The starting design is an antibody Fv that sits on a patch of strands and loops in PhoB, an OmpR-family phosphate regulon response regulator from an unclassified Bradyrhizobium. The structures and binding effects described here may be plausible, but all are computed and none is measured.

Target sequence: MEVPKNQASKQLSDGDEQSNSARVACSRDHLEFLDVVMDVRTQRVSRSGRPIKMRPVEFRLLQYFLEHPQQVFSRAELLSSIWGQHLHVVSRTVDVHVGRLRKALNKNGQPNCIRTVHSRGYSLDAQD

Starting design: VH: QVQLQESGPGLVKPSETLSLTCTVSGFLIRSYGWHWVRQAPGKGLEWLGVIYGDGSTNYNTPFTSRLTISVDTSKNQFSLKLSSVTAADTAVYYCARGIVYPLDHWGQGTLVTVSS VL: EIVLTQSPDFQSVTPKEKVTITCRASQSVDAYLHWYQQKPDQSPKLLIKHTSTLESGIPSRFSGSGSGTDFTLTINSLEAEDAATYYCQQTYGGTSTFGQGTKLEIK

Predicted complex (target, then binder):
Amino acid sequence: MEVPKNQASKQLSDGDEQSNSARVACSRDHLEFLDVVMDVRTQRVSRSGRPIKMRPVEFRLLQYFLEHPQQVFSRAELLSSIWGQHLHVVSRTVDVHVGRLRKALNKNGQPNCIRTVHSRGYSLDAQD
Amino acid sequence: QVQLQESGPGLVKPSETLSLTCTVSGFLIRSYGWHWVRQAPGKGLEWLGVIYGDGSTNYNTPFTSRLTISVDTSKNQFSLKLSSVTAADTAVYYCARGIVYPLDHWGQGTLVTVSS
Amino acid sequence: EIVLTQSPDFQSVTPKEKVTITCRASQSVDAYLHWYQQKPDQSPKLLIKHTSTLESGIPSRFSGSGSGTDFTLTINSLEAEDAATYYCQQTYGGTSTFGQGTKLEIK
Repeated sequence: MEVPKNQASKQLSDGDEQSNSARVACSRDHLEFLDVVMDVRTQRVSRSGRPIKMRPVEFRLLQYFLEHPQQVFSRAELLSSIWGQHLHVVSRTVDVHVGRLRKALNKNGQPNCIRTVHSRGYSLDAQD
Repeated sequence: QVQLQESGPGLVKPSETLSLTCTVSGFLIRSYGWHWVRQAPGKGLEWLGVIYGDGSTNYNTPFTSRLTISVDTSKNQFSLKLSSVTAADTAVYYCARGIVYPLDHWGQGTLVTVSS
Repeated sequence: EIVLTQSPDFQSVTPKEKVTITCRASQSVDAYLHWYQQKPDQSPKLLIKHTSTLESGIPSRFSGSGSGTDFTLTINSLEAEDAATYYCQQTYGGTSTFGQGTKLEIK
């Protein structure tokens, strides 16, 4: 007798909400957009299925983008979200780390997916 | 839901080419690594190789001269060809999804017997 | 090639006991060591990824530890359903290998 072990049907994303967060907490062990995949629990990331080495700051930056794909974030928003309470840094630090993130993501010749939105900031987006 | 299904001939003659296909449903194949692993009867698991969404491959060293793994993104499939087979290639062949290294989803496996 | 050697090859165990299985790598694999369970006539199932991270849906009686060359899978209170063969896998570098397997039987 087969056991119908079907886990995909357990979509409990709304049952346990953090206060004002739009975060979805259901069965996912990873975040993805395009061919970028991140395993948050192990802090590992891949592009086109190939694992990518990534330093902690670039990892957190990418995680933030993956939680809000296609949303444009200003440098001030990124600075606050990633460097928060330990600020000895300026807005240009965001530009340096975005540059490192792009280099890591595009290492094997993949198309750029971190778009500079002129005068506005940065977005994880298919358009470049 | 990721589902992986191996298909192909269950019997292959010595010196011929073993050919299997894994059909992937539930996700686009470009985002993950796709692996072949085999298990001879009564033996342990043996990793054969991987193909990534960009078409690049890595093969286990003993197989580099005989193994080809390929991907057809339009059919959401990846395939195995192992040339010049002998009885030692008799095994259950599994396809599996790699998500940043570990193999989190496996096909059910298909037995391929190499015999005249 | 990185060789993974598991110990023991076979163990007959009593339910509710603690079981420890080791995996030793011939050179450092950092934390890129994963554990699988395979029951007879079934596909392998991922238990633990990257040394110590429990895969979703796996009972908390399973745990993993170690680093570099020496790794351990622990089952803290064995259940009858845990009778299976267990494999470690390394994914350090561009290629992968499995250990030879450890078979657990209930008796």

Binder residues are marked HC (heavy chain) or LC (light chain) and numbered sequentially along each chain, not by an antibody scheme.

HC Ser31 and HC Gly53 form backbone-to-backbone hydrogen bonds with target Gly49 and Ser48, respectively. In CDR-H3, HC Ile99 lies against target His30 and Val37, while HC Val100 and HC Tyr101 meet target Pro51. The light chain covers target Arg41, Thr42 and Arg44, and the framework residue LC Lys49 makes a salt bridge with target Asp39. Each round applies one edit to the best design so far.

Round 1 changes HC Tyr52 to Gln in CDR-H2, where the tyrosine rests on target Gly49 and Arg50. The variant ranks far worse than the start, and tyrosine stays. No reliable pose emerges, but a flexible amide is probably a poor substitute for a broad ring lying across this loop.

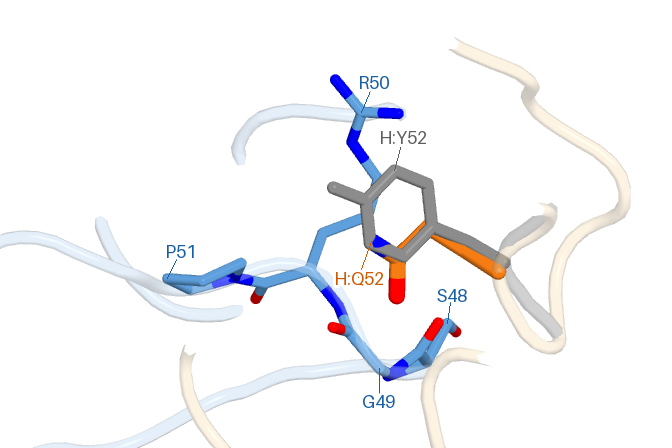
HC Tyr52 to Gln beside target Gly49 and Arg50, with the old side chain gray, the new one orange and target residues blue. Dashes in these pictures mark polar contacts in a single prediction; some don't hold up in repeat predictions, and the text doesn't count them.

Round 2 takes LC Thr53 to Val, at a CDR-L2 position touching target Arg41 and Thr42. Predicted affinity increases, and the edit is carried forward. The pose shifts, although valine keeps the same partners. Replacing a hydroxyl with a methyl preserves the branched shape and may better suit the nonpolar parts of those side chains.

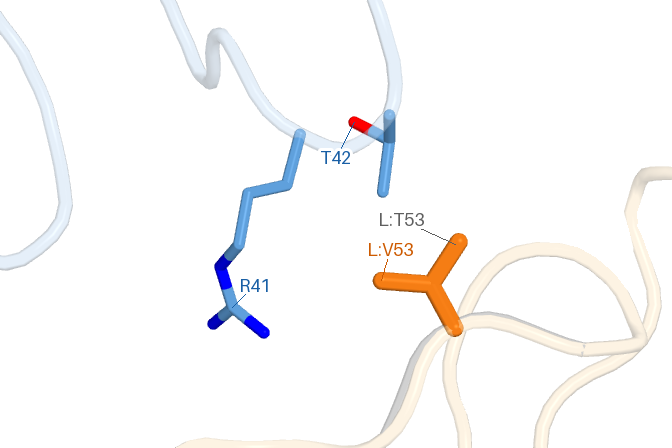
LC Thr53 to Val, with target Arg41 and Thr42.

In round 3, the edit is HC Arg97 to Lys at the base of CDR-H3, where arginine only grazes target His30. The calculation strongly disfavors it, so it is dropped. The variant cannot be placed with confidence, and so faint a contact does not explain why. The guanidinium group may support the loop through hydrogen bonds that lysine cannot reproduce.

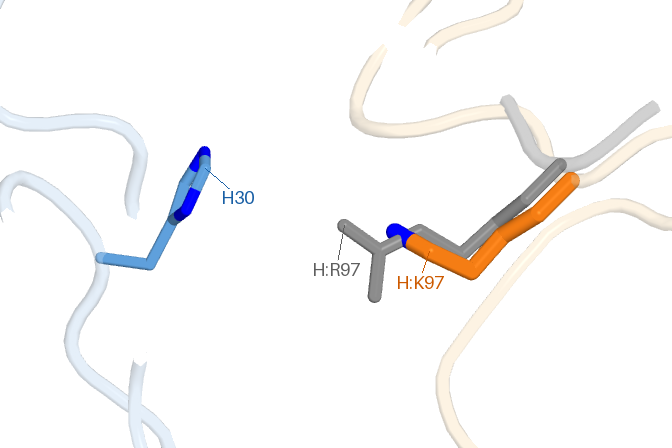
HC Arg97 to Lys near target His30.

Round 4 changes HC Gly33 to Lys in CDR-H1, where glycine just reaches target Gly49. This comes out far behind in the prediction, and glycine remains. There is no dependable model of the complex, but a long, charged side chain may not fit so near the target's backbone.

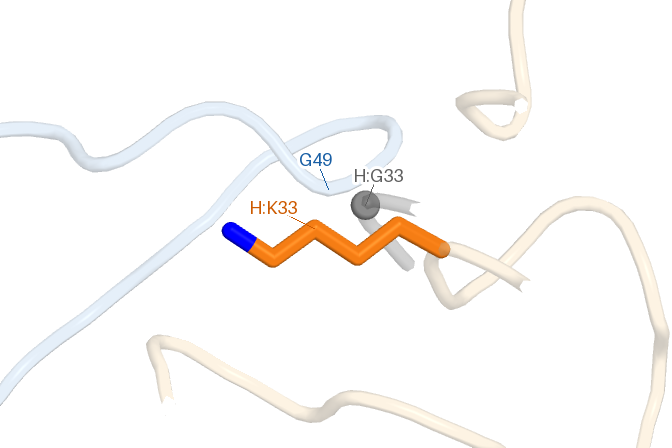
HC Gly33 to Lys beside target Gly49.

Round 5 takes the neighboring HC Tyr32 to His. The tyrosine hydrogen-bonds to target His30 and Glu32 and leans on target Val37. Histidine is far inferior by the score and is not kept. Its pose is uncertain, though the smaller ring plausibly cannot reach both polar partners while covering the valine.

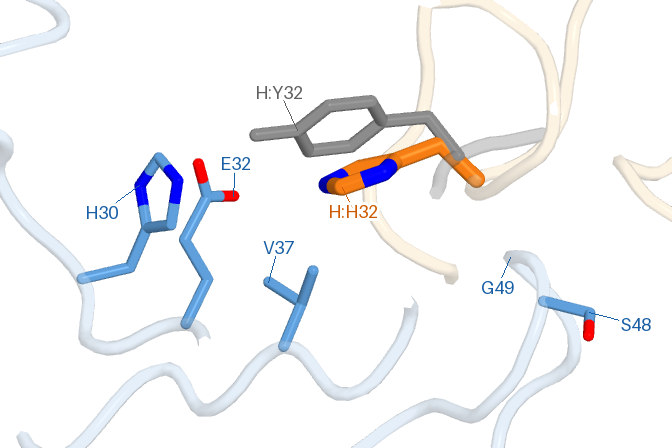
HC Tyr32 to His among target His30, Glu32 and Val37.

Round 6 changes HC Pro102 to Gly, at a CDR-H3 position with no consistent target contact. Predicted affinity decreases sharply, so proline stays. No convincing pose is found, and direct contacts offer no explanation. Proline restricts the backbone whereas glycine frees it, so the edit may loosen the loop that presents HC Ile99, Val100 and Tyr101.

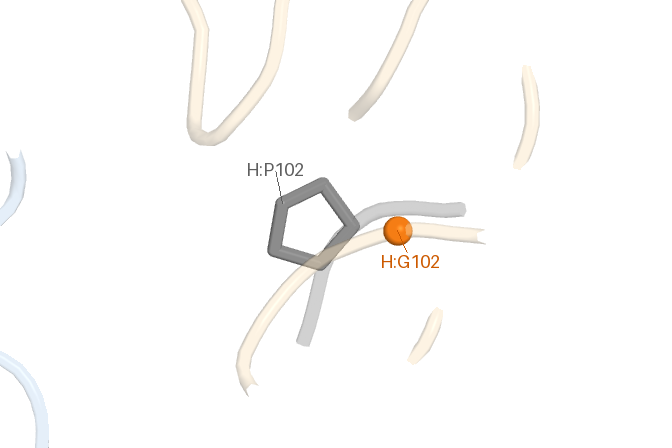
HC Pro102 to Gly, with no target residue near enough to draw.

In round 7, the edit is HC Arg30 to Glu in CDR-H1, where arginine lies against target Asp35. It ranks far worse and is set aside. The new contacts cannot be assigned reliably. A likely cost is the loss of a long, positive side chain beside an acidic residue.

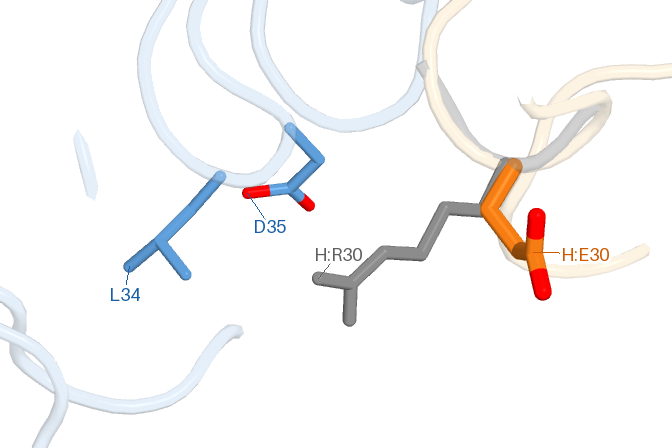
HC Arg30 to Glu, with target Leu34 and Asp35.

Round 8 changes HC Gly53 to Asp in CDR-H2, at the backbone hydrogen bond to target Ser48. The edit is heavily disfavored by the calculation, and glycine is retained. The pose is unresolved. Such a close approach of two backbones may depend on glycine's small size or its freedom to adopt unusual angles.

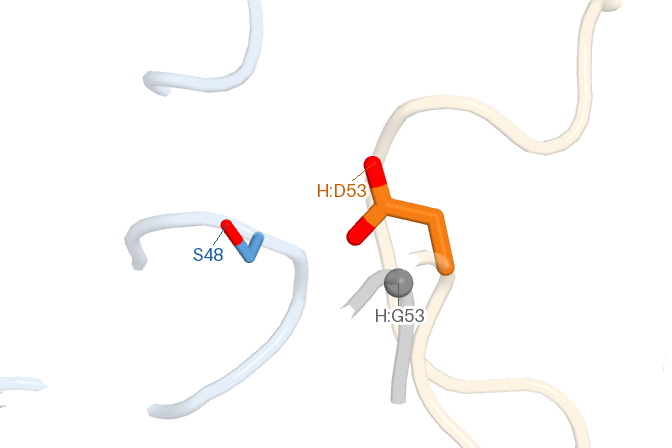
HC Gly53 to Asp next to target Ser48.

Round 9 takes HC Arg30 to Ser, again replacing the contact with target Asp35. The variant comes out far behind in the prediction, so arginine stays. It too lacks a trustworthy pose. Since neutral serine fares badly as well as glutamate, charge repulsion alone cannot explain both results, and arginine itself seems to contribute.

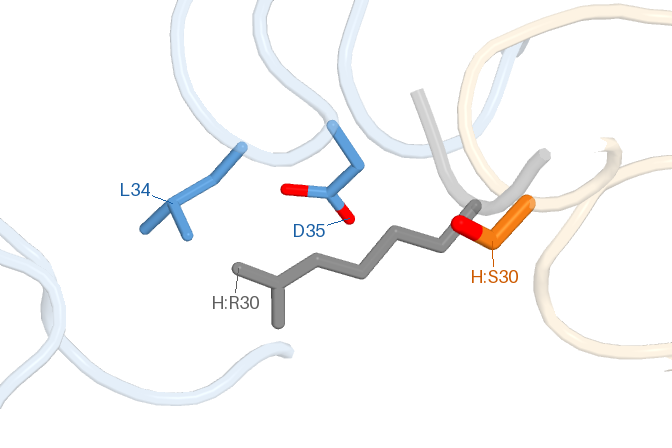
HC Arg30 to Ser, with target Leu34 and Asp35.

Round 10 changes HC Val100 to Pro in CDR-H3, where valine nestles against target Arg44, Val45 and Pro51. Proline is far inferior by the score and is discarded. No firm pose results. The site probably suits valine's compact, branched shape, and proline's ring may also distort the loop.

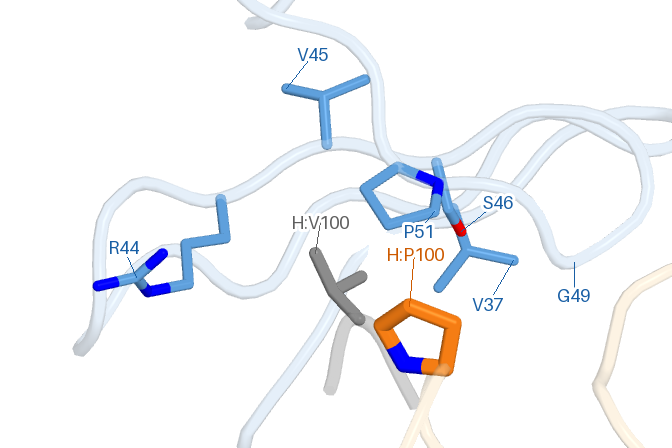
HC Val100 to Pro among target Arg44, Val45, Ser46 and Pro51.

In round 11, the edit is LC Ala31 to Asp in CDR-L1, where alanine makes no lasting contact with the target. It ranks better and joins LC Val53 in the best design so far. The pose shifts, and the aspartate forms a salt bridge with target Arg44. Giving this interface arginine an oppositely charged partner is the likely benefit.

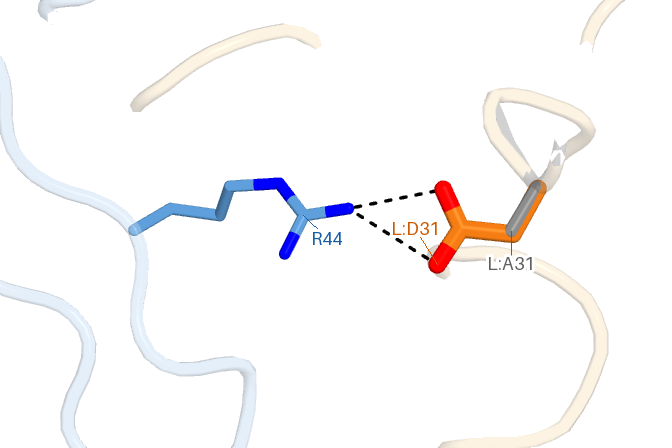
LC Ala31 to Asp beside target Arg44.

Round 12 takes LC Glu55 to Leu in CDR-L2. The glutamate, close to the like-charged target Asp29 in the starting design, now only brushes target Arg41. Predicted affinity decreases, and glutamate stays. Leucine makes only glancing contact with target Asp29, so the contacts explain little. The glutamate may help through longer-range attraction or by supporting its own loop.

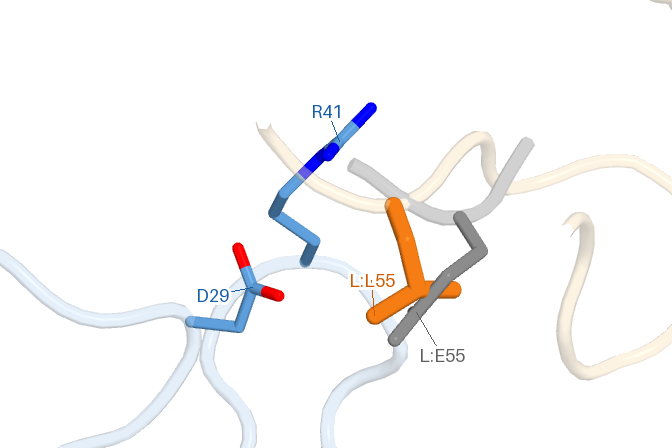
LC Glu55 to Leu, with target Asp29 and Arg41.

Round 13 changes HC Asp54 to Lys in CDR-H2, where aspartate forms a salt bridge with target Arg50. The variant ranks far worse and is dropped. The model gives no dependable placement, but reversing the charge presumably turns attraction to the arginine into repulsion.

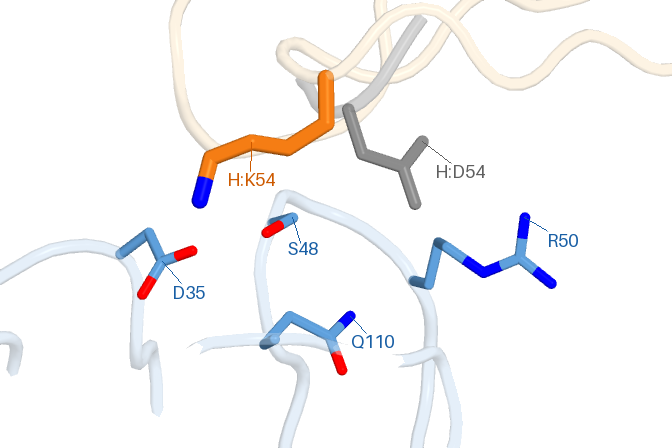
HC Asp54 to Lys near target Ser48 and Arg50.

Round 14 takes HC Gly98 to Glu, at a CDR-H3 position with no persistent target contact. The calculation strongly favors the edit, and it is carried forward. The pose shifts, yet glutamate only skims target Gly49 and Pro51, too little to explain so large a gain. Replacing a flexible glycine may steady the loop or reposition its neighbors.

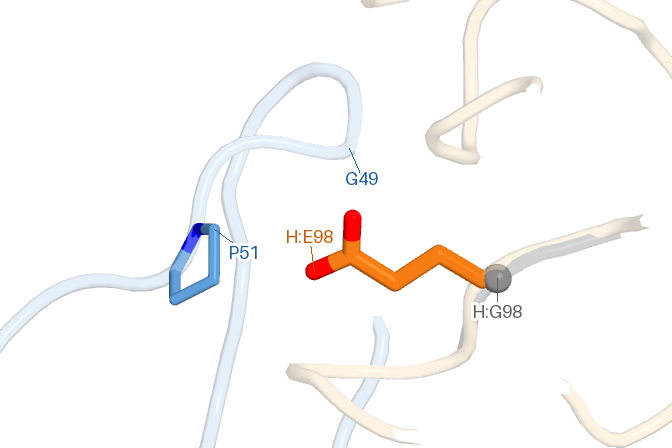
HC Gly98 to Glu, with target Gly49 and Pro51.

In round 15, the edit is HC Gly33 to Ala, where glycine still lightly touches target Gly49. The two designs are about level by the score, so glycine is kept. Alanine sits more fully against target Gly49, while HC Asp54 loses its packing against target Ser48. These changes may cancel, and the position appears to have room for a methyl group though not for lysine.

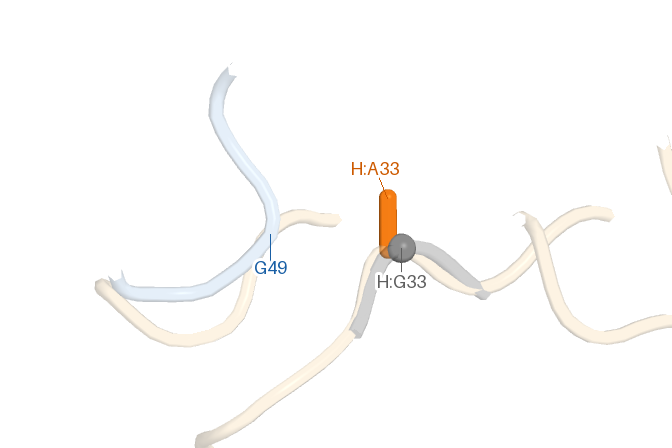
HC Gly33 to Ala beside target Gly49.

Round 16 changes HC Val100 to Gln, with valine now contacting target Arg44, Val45, Ser46 and Pro51. The variant comes out behind in the prediction, and valine stays. Glutamine hydrogen-bonds to target Ser46 and the backbone of target Val37, but gives up the contact with target Pro51, and HC Tyr101 no longer rests on target Arg44. The new bonds probably fail to repay the lost packing and the cost of stripping water from an amide.

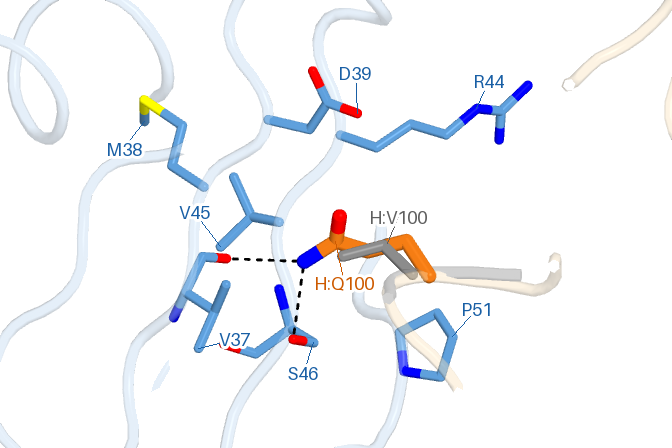
HC Val100 to Gln among target Val37, Arg44, Val45, Ser46 and Pro51.

The best design overall is that of round 14, which combines LC Thr53 to Val, LC Ala31 to Asp and HC Gly98 to Glu. It ranks far better than the start, and its interface is modelled with confidence.

Final design: VH: QVQLQESGPGLVKPSETLSLTCTVSGFLIRSYGWHWVRQAPGKGLEWLGVIYGDGSTNYNTPFTSRLTISVDTSKNQFSLKLSSVTAADTAVYYCAREIVYPLDHWGQGTLVTVSS VL: EIVLTQSPDFQSVTPKEKVTITCRASQSVDDYLHWYQQKPDQSPKLLIKHTSVLESGIPSRFSGSGSGTDFTLTINSLEAEDAATYYCQQTYGGTSTFGQGTKLEIK

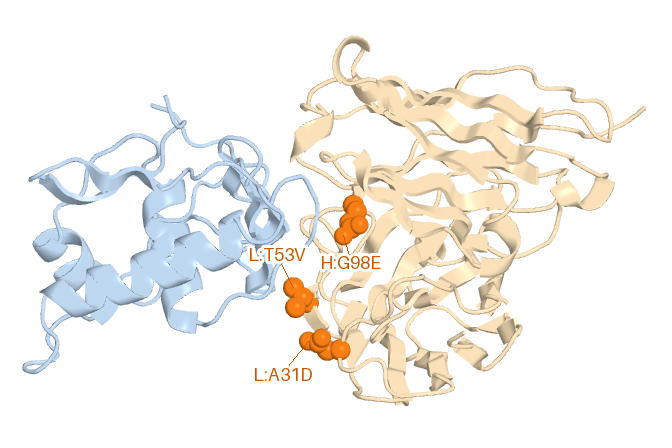
The whole final complex, with the target pale blue, the binder pale orange and side chains that differ from the start as orange spheres.

Against this target, the predictions favor a heavy chain that fits closely around the loop from target Ser48 to Pro51. That means tyrosines at HC 32 and 52, glycine at HC 53, glycine or alanine at HC 33, and a compact, nonpolar valine at HC 100. They also favor complementary charges: HC Asp54 facing target Arg50, LC Asp31 facing target Arg44, and HC Arg30 beside target Asp35. The salt bridge from LC Lys49 to target Asp39 persists, though no round tests it. At LC 53, valine is preferred to threonine.

Positions with little direct contact matter too, as the predictions favor HC Arg97, HC Glu98, HC Pro102 and LC Glu55, possibly for their effects on loop shape. They disfavor crowding the backbone contacts, shrinking the tested tyrosines, removing or reversing matched charges, and trading the nonpolar fit at HC 100 for extra hydrogen bonds.